# Designing a minibinder against a UPF0145 protein

The target is SAMN05877831_11831, a UPF0145 family protein from Pseudomonadota. The site in question is mostly a sheet of strands, where exposed hydrophobic side chains lie among acidic and small polar ones.

The target sequence, which may be one domain of the protein: MAICAGCGEKVSRFDLFHGYCPACYDAKRKKDGAERAATEEREQLAAMERQARLARIILTTETAHDLPVVERLGIVTAEYVVGLNIFRDIAAAFRDTFGGRSETMQRGLREAREAALDDLRAQAVQLGADAVVAVDLDYSEISGGGKSMLFLVASGTAVKLSQV

The starting design, a helical minibinder of 91 residues: HIDDEEKRVLRRIRRIAKTVEEIVADDNDGDDGDDDVEFVRKFYQASEKHIRRIFRRARRRNRDVSPADVDRIIARYSRAFDRVVEQLERQ

Predicted structure:
Amino acid sequence: MAICAGCGEKVSRFDLFHGYCPACYDAKRKKDGAERAATEEREQLAAMERQARLARIILTTETAHDLPVVERLGIVTAEYVVGLNIFRDIAAAFRDTFGGRSETMQRGLREAREAALDDLRAQAVQLGADAVVAVDLDYSEISGGGKSMLFLVASGTAVKLSQV
Amino acid sequence: HIDDEEKRVLRRIRRIAKTVEEIVADDNDGDDGDDDVEFVRKFYQASEKHIRRIFRRARRRNRDVSPADVDRIIARYSRAFDRVVEQLERQ
Repeated sequence: MAICAGCGEKVSRFDLFHGYCPACYDAKRKKDGAERAATEEREQLAAMERQARLARIILTTETAHDLPVVERLGIVTAEYVVGLNIFRDIAAAFRDTFGGRSETMQRGLREAREAALDDLRAQAVQLGADAVVAVDLDYSEISGGGKSMLFLVASGTAVKLSQV
Repeated sequence: HIDDEEKRVLRRIRRIAKTVEEIVADDNDGDDGDDDVEFVRKFYQASEKHIRRIFRRARRRNRDVSPADVDRIIARYSRAFDRVVEQLERQ
């Protein structure tokens, strides 16, 4: 005779499943499944909300003089390198920011530019901005010792706009 | 405020600089020590150029950013570079 970990009743030890009687084992499985489903739904809703906030961020190369700016929140920058083995470690940092894995560290300059601009949007969201104005992209090629990399820097000014 | 903006920019550029330094140090096979120092030097020179560009463009829109602020930021970054060179030369 053994004790069910769920209800505490004495049952034959041959009727226990992982320490639970059949009724408590079934209830545990249902509860664990419901908890996983709830966690997954919460994660999906959070991801959708974050994507919506990112999508609302205006990026423009124009200055802010035509936009209804009410507050300047400051400079934001995004840095990206494309090259041999150096790229691997920086791409890992971008995965945390965008909630997904980087495709490859060997992707072309277009993909590096897009990742940098998305990073500016992510920083704008964190600052509570509505736009990044005066966006600038600047590149440096660095080579030596059989190594070569392209160093890309995106920058701009995060601002809040009036609601209307 | 310029101090908060400076901190954000420097922190991000130092993260990348540190990653580049670590990769270069891990890939070093001894005979390439001078080449590694020169590669890192070129990276820091490019970073200085980007930092100057970022803050010069900001000055056009925000009079709180002075030329002295830019020079101070560059000087702080350059001191970090000097430490990296010392570490590489000890290898």

At the start, the binder's first helix lies along target Ile75, Thr77 and Glu79, while its second crosses target Asp136, Asp138, Ile142 and Phe151. Each change is made to the best design so far and carried forward only if it improves on it. All structures and outcomes here are computed predictions, plausible but unchecked by experiment.

Design 1. Computationally, the binder carrying R12Q binds less well than the starting design. Arg12, on the binder's first helix, forms salt bridges with target Glu79 and Asp119 and hydrogen-bonds to the backbone of target Thr77. Glutamine is shorter and has no charge to offer those acids. That may explain the loss, though the modelled arrangement is too uncertain to show what it touches.

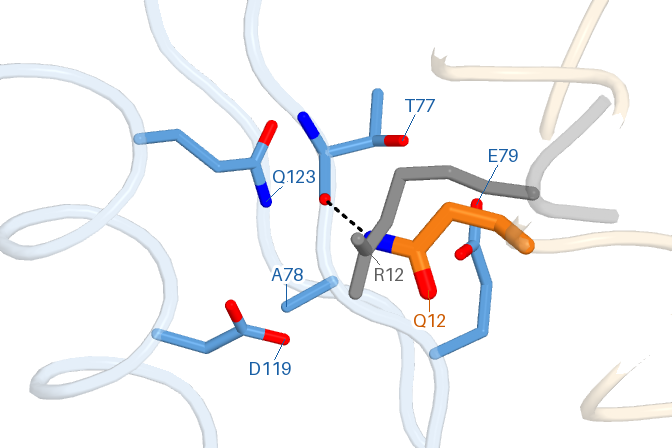
R12Q, with the old side chain in gray, the new one in orange, and target residues including Thr77, Glu79 and Asp119 in blue. In every panel, a dashed line is a polar contact in that particular model; the discussion ignores those that don't recur across predictions.

Design 2. My prediction is that H50N weakens binding. His50, on the binder's second helix, hydrogen-bonds to target Ser140 and rests against Asp138, Tyr139, Phe151 and Val153. Asparagine makes a hydrogen bond to Asp138 but gives up Ser140 and both aromatic residues, which suggests it is too small to span this patch.

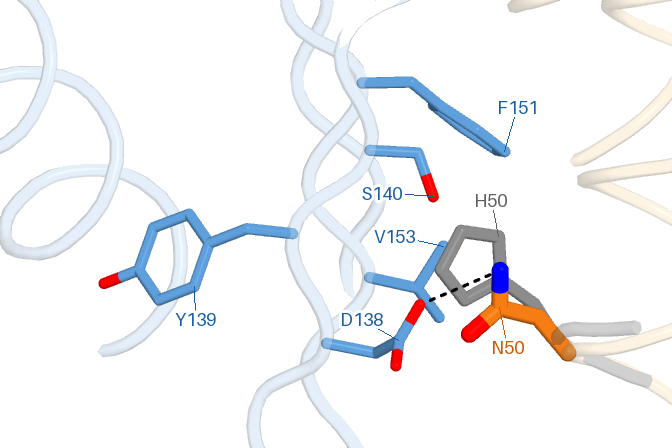
H50N beside target Asp138, Tyr139, Ser140, Phe151 and Val153.

Design 3. Carrying I16T, the modelled complex appears more stable than the starting one. On the binder's first helix, Ile16 presses against target Glu79 and Phe151, whereas threonine only grazes those two and Val81. No strong new contact explains the gain, though a smaller, more polar side chain may be easier to accommodate beside a charged glutamate. I16T is carried forward.

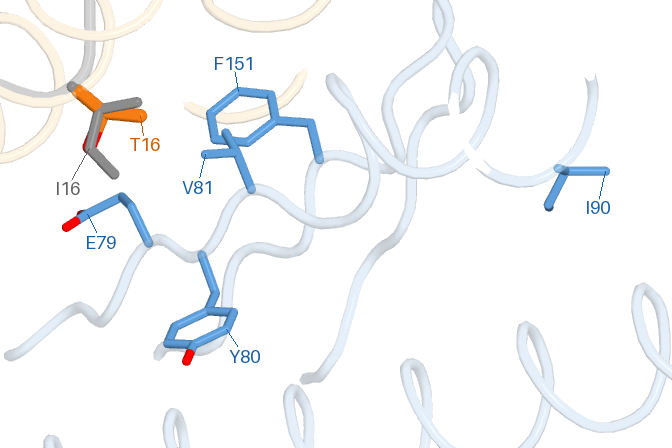
I16T near target Glu79, Val81 and Phe151.

Design 4. Judged against the best design so far, R12N is predicted to diminish binding. Asparagine hydrogen-bonds to both the backbone and the side chain of target Thr77, but arginine's salt bridges to Glu79 and Asp119 disappear, as does its contact with Gln123. Neutral hydrogen bonds seem a poor trade for those charge pairs.

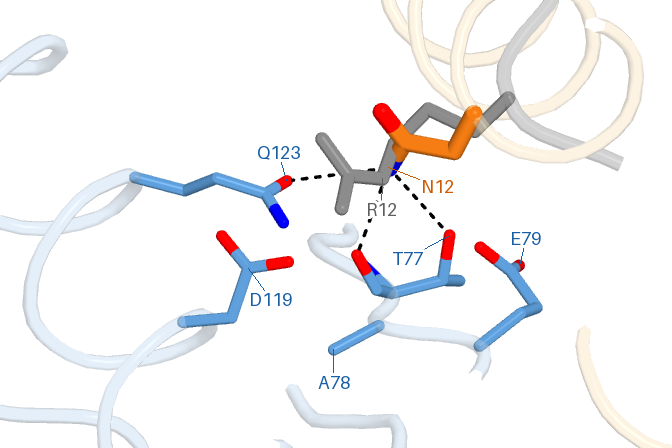
R12N with target Thr77, Glu79, Asp119 and Gln123.

Design 5. The calculations indicate that I13K disfavors complex formation. Ile13, on the binder's first helix, leans on target Glu79. Lysine could in principle pair with that acid, but it finds no lasting partner. The binder also shifts: its Glu5 leaves target Gly74 and Ile75, and its third helix reaches the Ile75 backbone. An opposite charge nearby does not guarantee a salt bridge.

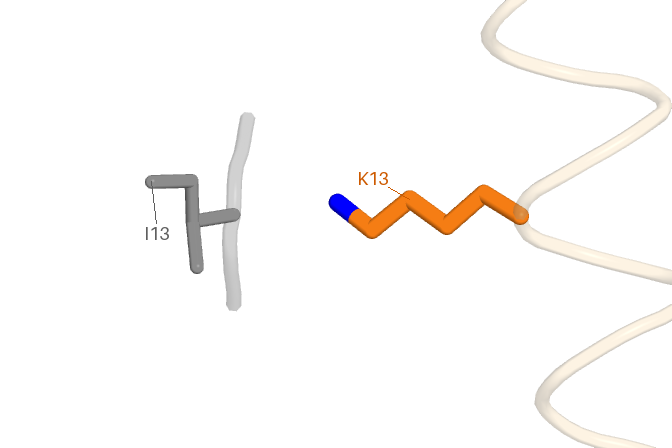
I13K, with the earlier binder superimposed on the new pose.

Design 6. With I54N, the binder is predicted to underperform the best design so far by a wide margin. Ile54, on the second helix, sits against target Ile75, Thr77 and Ser155. The model gives no reliable placement for the asparagine version. A reasonable inference is that a polar amide cannot replace isoleucine's hydrophobic packing here.

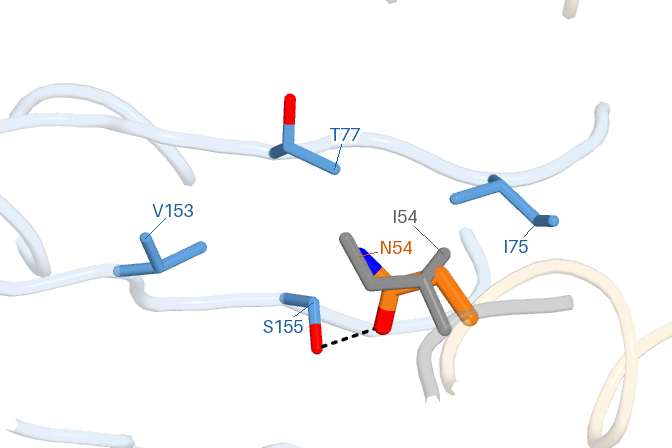
I54N among target Ile75, Thr77, Val153 and Ser155.

Design 7. Computationally, the binder carrying R53N binds comparably to the best design so far. Arg53, on the second helix, forms salt bridges with target Asp136 and Asp138, while asparagine merely brushes Asp138. Either those bridges add little, or new contacts make up for them: binder Val9 now meets target Ile75, and binder Arg61 meets target Thr63. Arg53 stays.

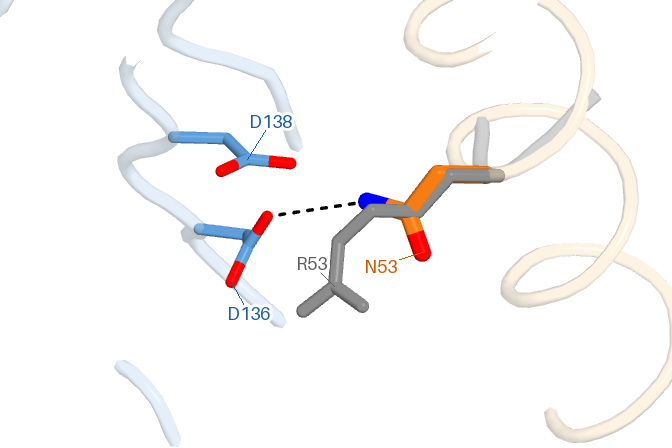
R53N opposite target Asp136 and Asp138.

Design 8. I expect K42R to leave binding about unchanged. At this second-helix position, both lysine and arginine hydrogen-bond to the backbone of target Ser143, although arginine drops lysine's contact with Ile142. Either long, positive side chain appears able to serve the backbone, and the change is not kept.

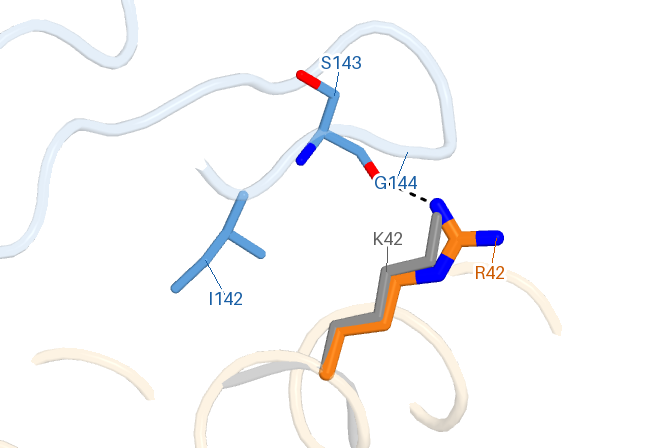
K42R next to target Ile142, Ser143 and Gly144.

Design 9. Carrying R12Y, the modelled complex appears far less stable than that of the best design so far. Tyrosine lies against target Glu79, Phe151 and Val153, but makes neither arginine's salt bridges nor its hydrogen bond to the Thr77 backbone. Binder Ile13 also loses touch with Glu79. A bulky, neutral ring seems badly matched to this acidic spot, even with its new packing.

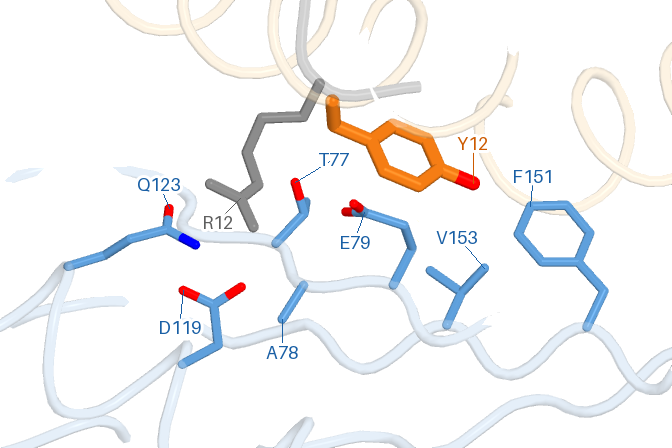
R12Y with target Thr77, Glu79, Asp119, Phe151 and Val153.

Design 10. Judged against the best design so far, S47V lowers predicted binding. Ser47, on the binder's second helix, hardly reaches target Phe151, and valine closes that gap. Meanwhile, binder Ile13 parts from target Glu79, and binder His50 from target Tyr139. The branched side chain may win its own contact by disturbing others.

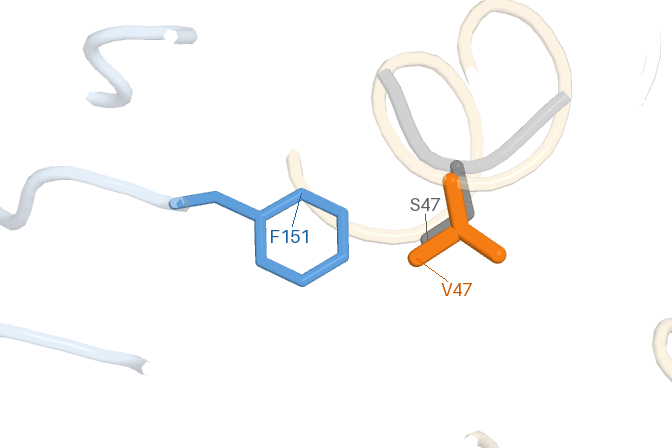
S47V beside target Phe151.

Design 11. The calculations indicate that R12S works against complex formation. Serine keeps the hydrogen bond to the target's Thr77 backbone and makes one to Glu79, but it cannot form salt bridges and no longer reaches Asp119. Glutamine, asparagine, tyrosine and serine all fall short here, which points to arginine's combination of charge and length.

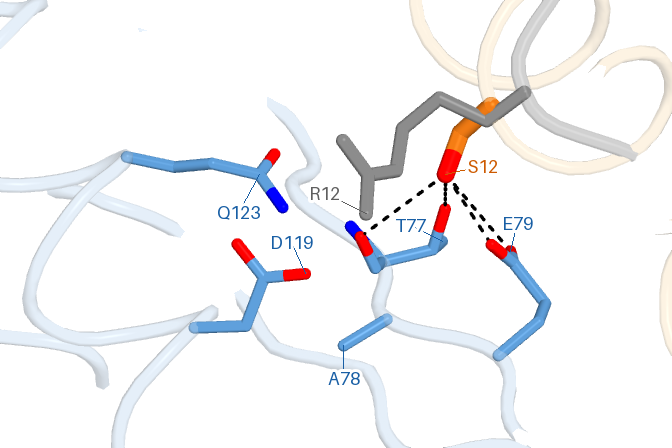
R12S near target Thr77, Glu79 and Asp119.

Design 12. With R53Y, the binder underperforms the best design so far in the model. Tyrosine gives up the salt bridges to target Asp136 and Asp138 and only skims Asp136, and binder Arg61 loses contact with target Ala134. Since asparagine loses the same bridges at no evident cost, the ring's bulk is the likelier problem.

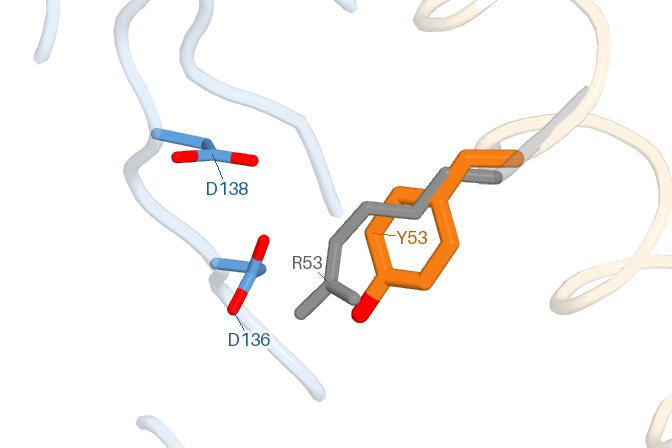
R53Y facing target Asp136 and Asp138.

Design 13. Computationally, the binder carrying V24Q binds far less well than the best design so far. Val24, on the first helix, rests against target Lys147. Glutamine hydrogen-bonds to that lysine instead, and binder Asp35 comes away from target Gly145. These modest differences do not explain so large a drop, although valine may also help hold the binder's own helices together.

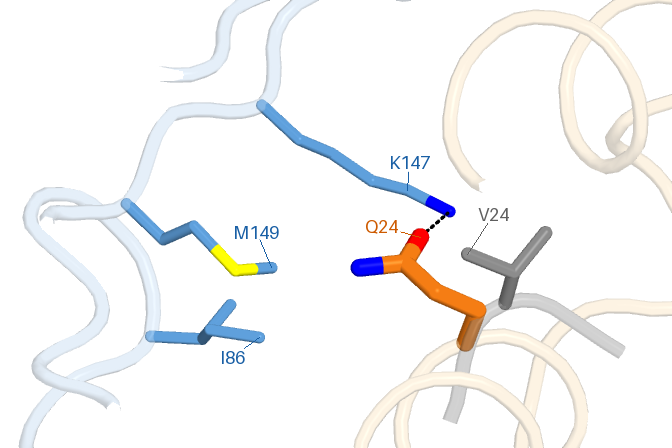
V24Q with target Ile86, Lys147 and Met149.

Design 14. My prediction is that D36W leaves binding much as it is. Asp36, early in the binder's second helix, forms a salt bridge with target Lys147, whereas tryptophan makes no consistent contact with the target. The bridge apparently contributes little, as is common for charge pairs exposed to water. Asp36 is retained.

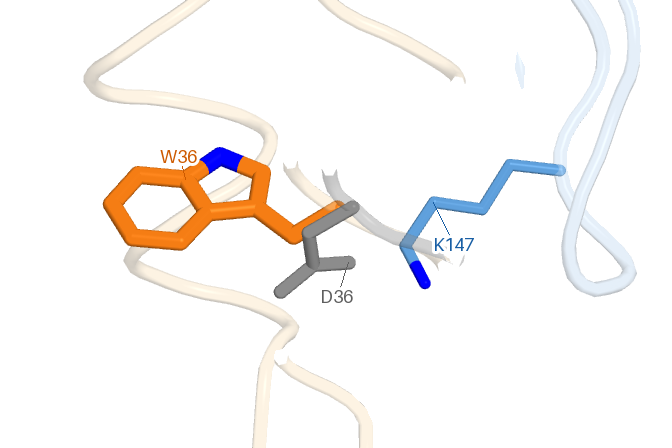
D36W near target Lys147.

Design 15. Carrying A58L, the computed complex appears less stable than that of the best design so far. Alanine and leucine both touch target Ile75 from the second helix. With leucine, binder Arg57 gains a hydrogen bond to target Ser155, but binder His50 and Arg61 lose target Tyr139 and Ala134, respectively. The extra bulk may alter how the helix sits on the sheet.

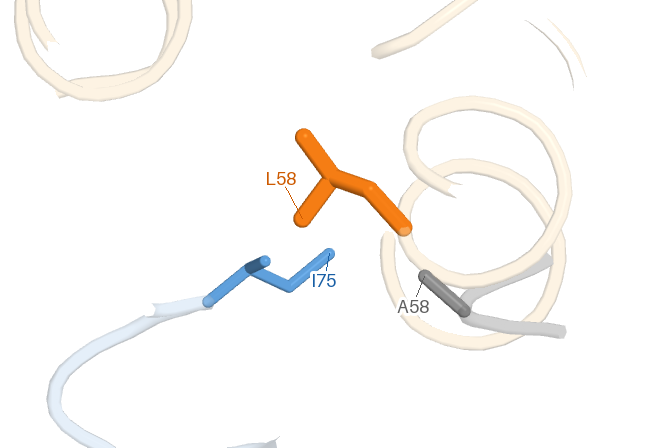
A58L against target Ile75.

Design 16. Judged against the best design so far, T16M is expected to reduce binding. Where the binder's threonine makes only glancing contact, methionine settles against target Glu79, Tyr80, Val81 and Phe151. Both isoleucine and methionine pack more closely than threonine yet fare worse, so this position seems to prefer something small and polar.

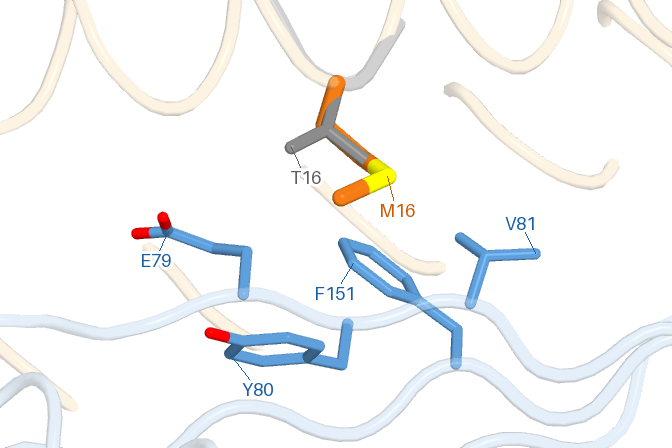
T16M among target Glu79, Tyr80, Val81 and Phe151.

Design 17. The calculations indicate that D36N is roughly neutral toward complex formation. The salt bridge to target Lys147 becomes a hydrogen bond, and gains elsewhere include a salt bridge from binder Glu5 to target Arg72. As with tryptophan, the charge at binder position 36 looks dispensable. The change is not carried forward.

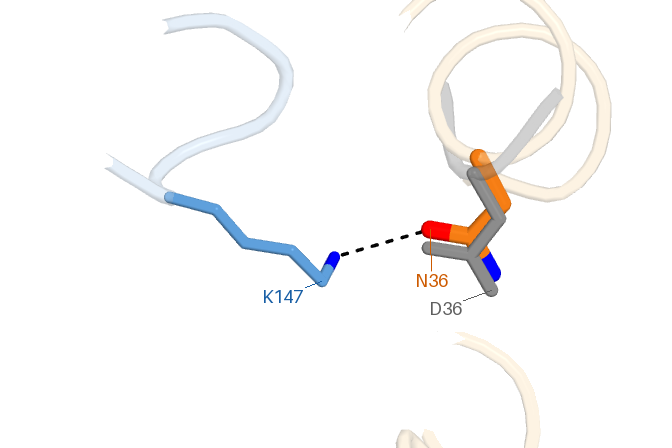
D36N beside target Lys147.

Design 18. With H50K, the binder is predicted to outperform the best design so far. Like histidine, lysine hydrogen-bonds to target Ser140 and lies against Phe151 and Val153. It gives up Tyr139, but forms a salt bridge with Asp138 and a hydrogen bond to that residue's backbone. A long hydrocarbon stem with a charged tip plausibly suits a hydrophobic patch bordered by an acid. The binder also shifts, its Glu5 leaving target Gly74 and Ile75 as its Phe43 meets target Val81, so the gain may not be purely local. H50K is kept.

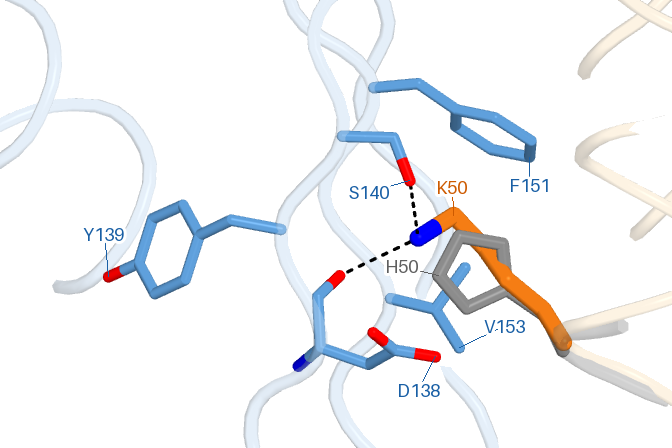
H50K with target Asp138, Tyr139, Ser140, Phe151 and Val153.

The best design overall carries I16T and H50K, and is predicted to bind far better than the start: HIDDEEKRVLRRIRRTAKTVEEIVADDNDGDDGDDDVEFVRKFYQASEKKIRRIFRRARRRNRDVSPADVDRIIARYSRAFDRVVEQLERQ

Its interface is modelled with confidence, and the third helix now stands in for the first. Binder Arg76 takes the role that Arg12 plays in the earlier arrangement, pairing with target Glu79 and Asp119 and hydrogen-bonding to the Thr77 backbone.

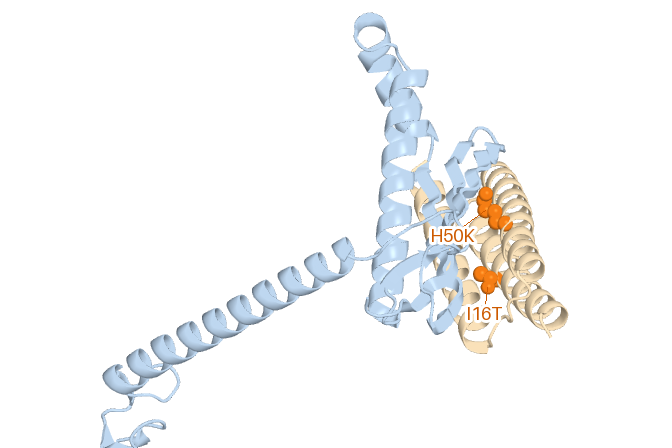
The final complex, with the target in pale blue, the binder in pale orange, and the side chains that differ from the start as orange spheres.

For this target, the predictions favor long, positive side chains at two acidic spots: lysine at binder position 50 for target Asp138, and an arginine for target Glu79 and Asp119, supplied by position 12 or 76 according to the pose. They also favor a hydrophobic residue at binder position 54, where isoleucine meets target Ile75. Binder Phe39, Phe43, Ala46, Val84 and Leu88 cover the hydrophobic surface around target Val81, Ile142, Met149 and Phe151, although no change tests them directly.

The salt bridges from binder positions 36 and 53 look less important, and position 42 accepts lysine or arginine. In the earlier arrangement, where these positions are tested, the predictions prefer small residues at 16, 47 and 58, isoleucine at 13 and valine at 24. They argue against neutral replacements for Arg12, asparagine at 50 or 54, tyrosine at 53, and added bulk that wins one contact at the expense of others.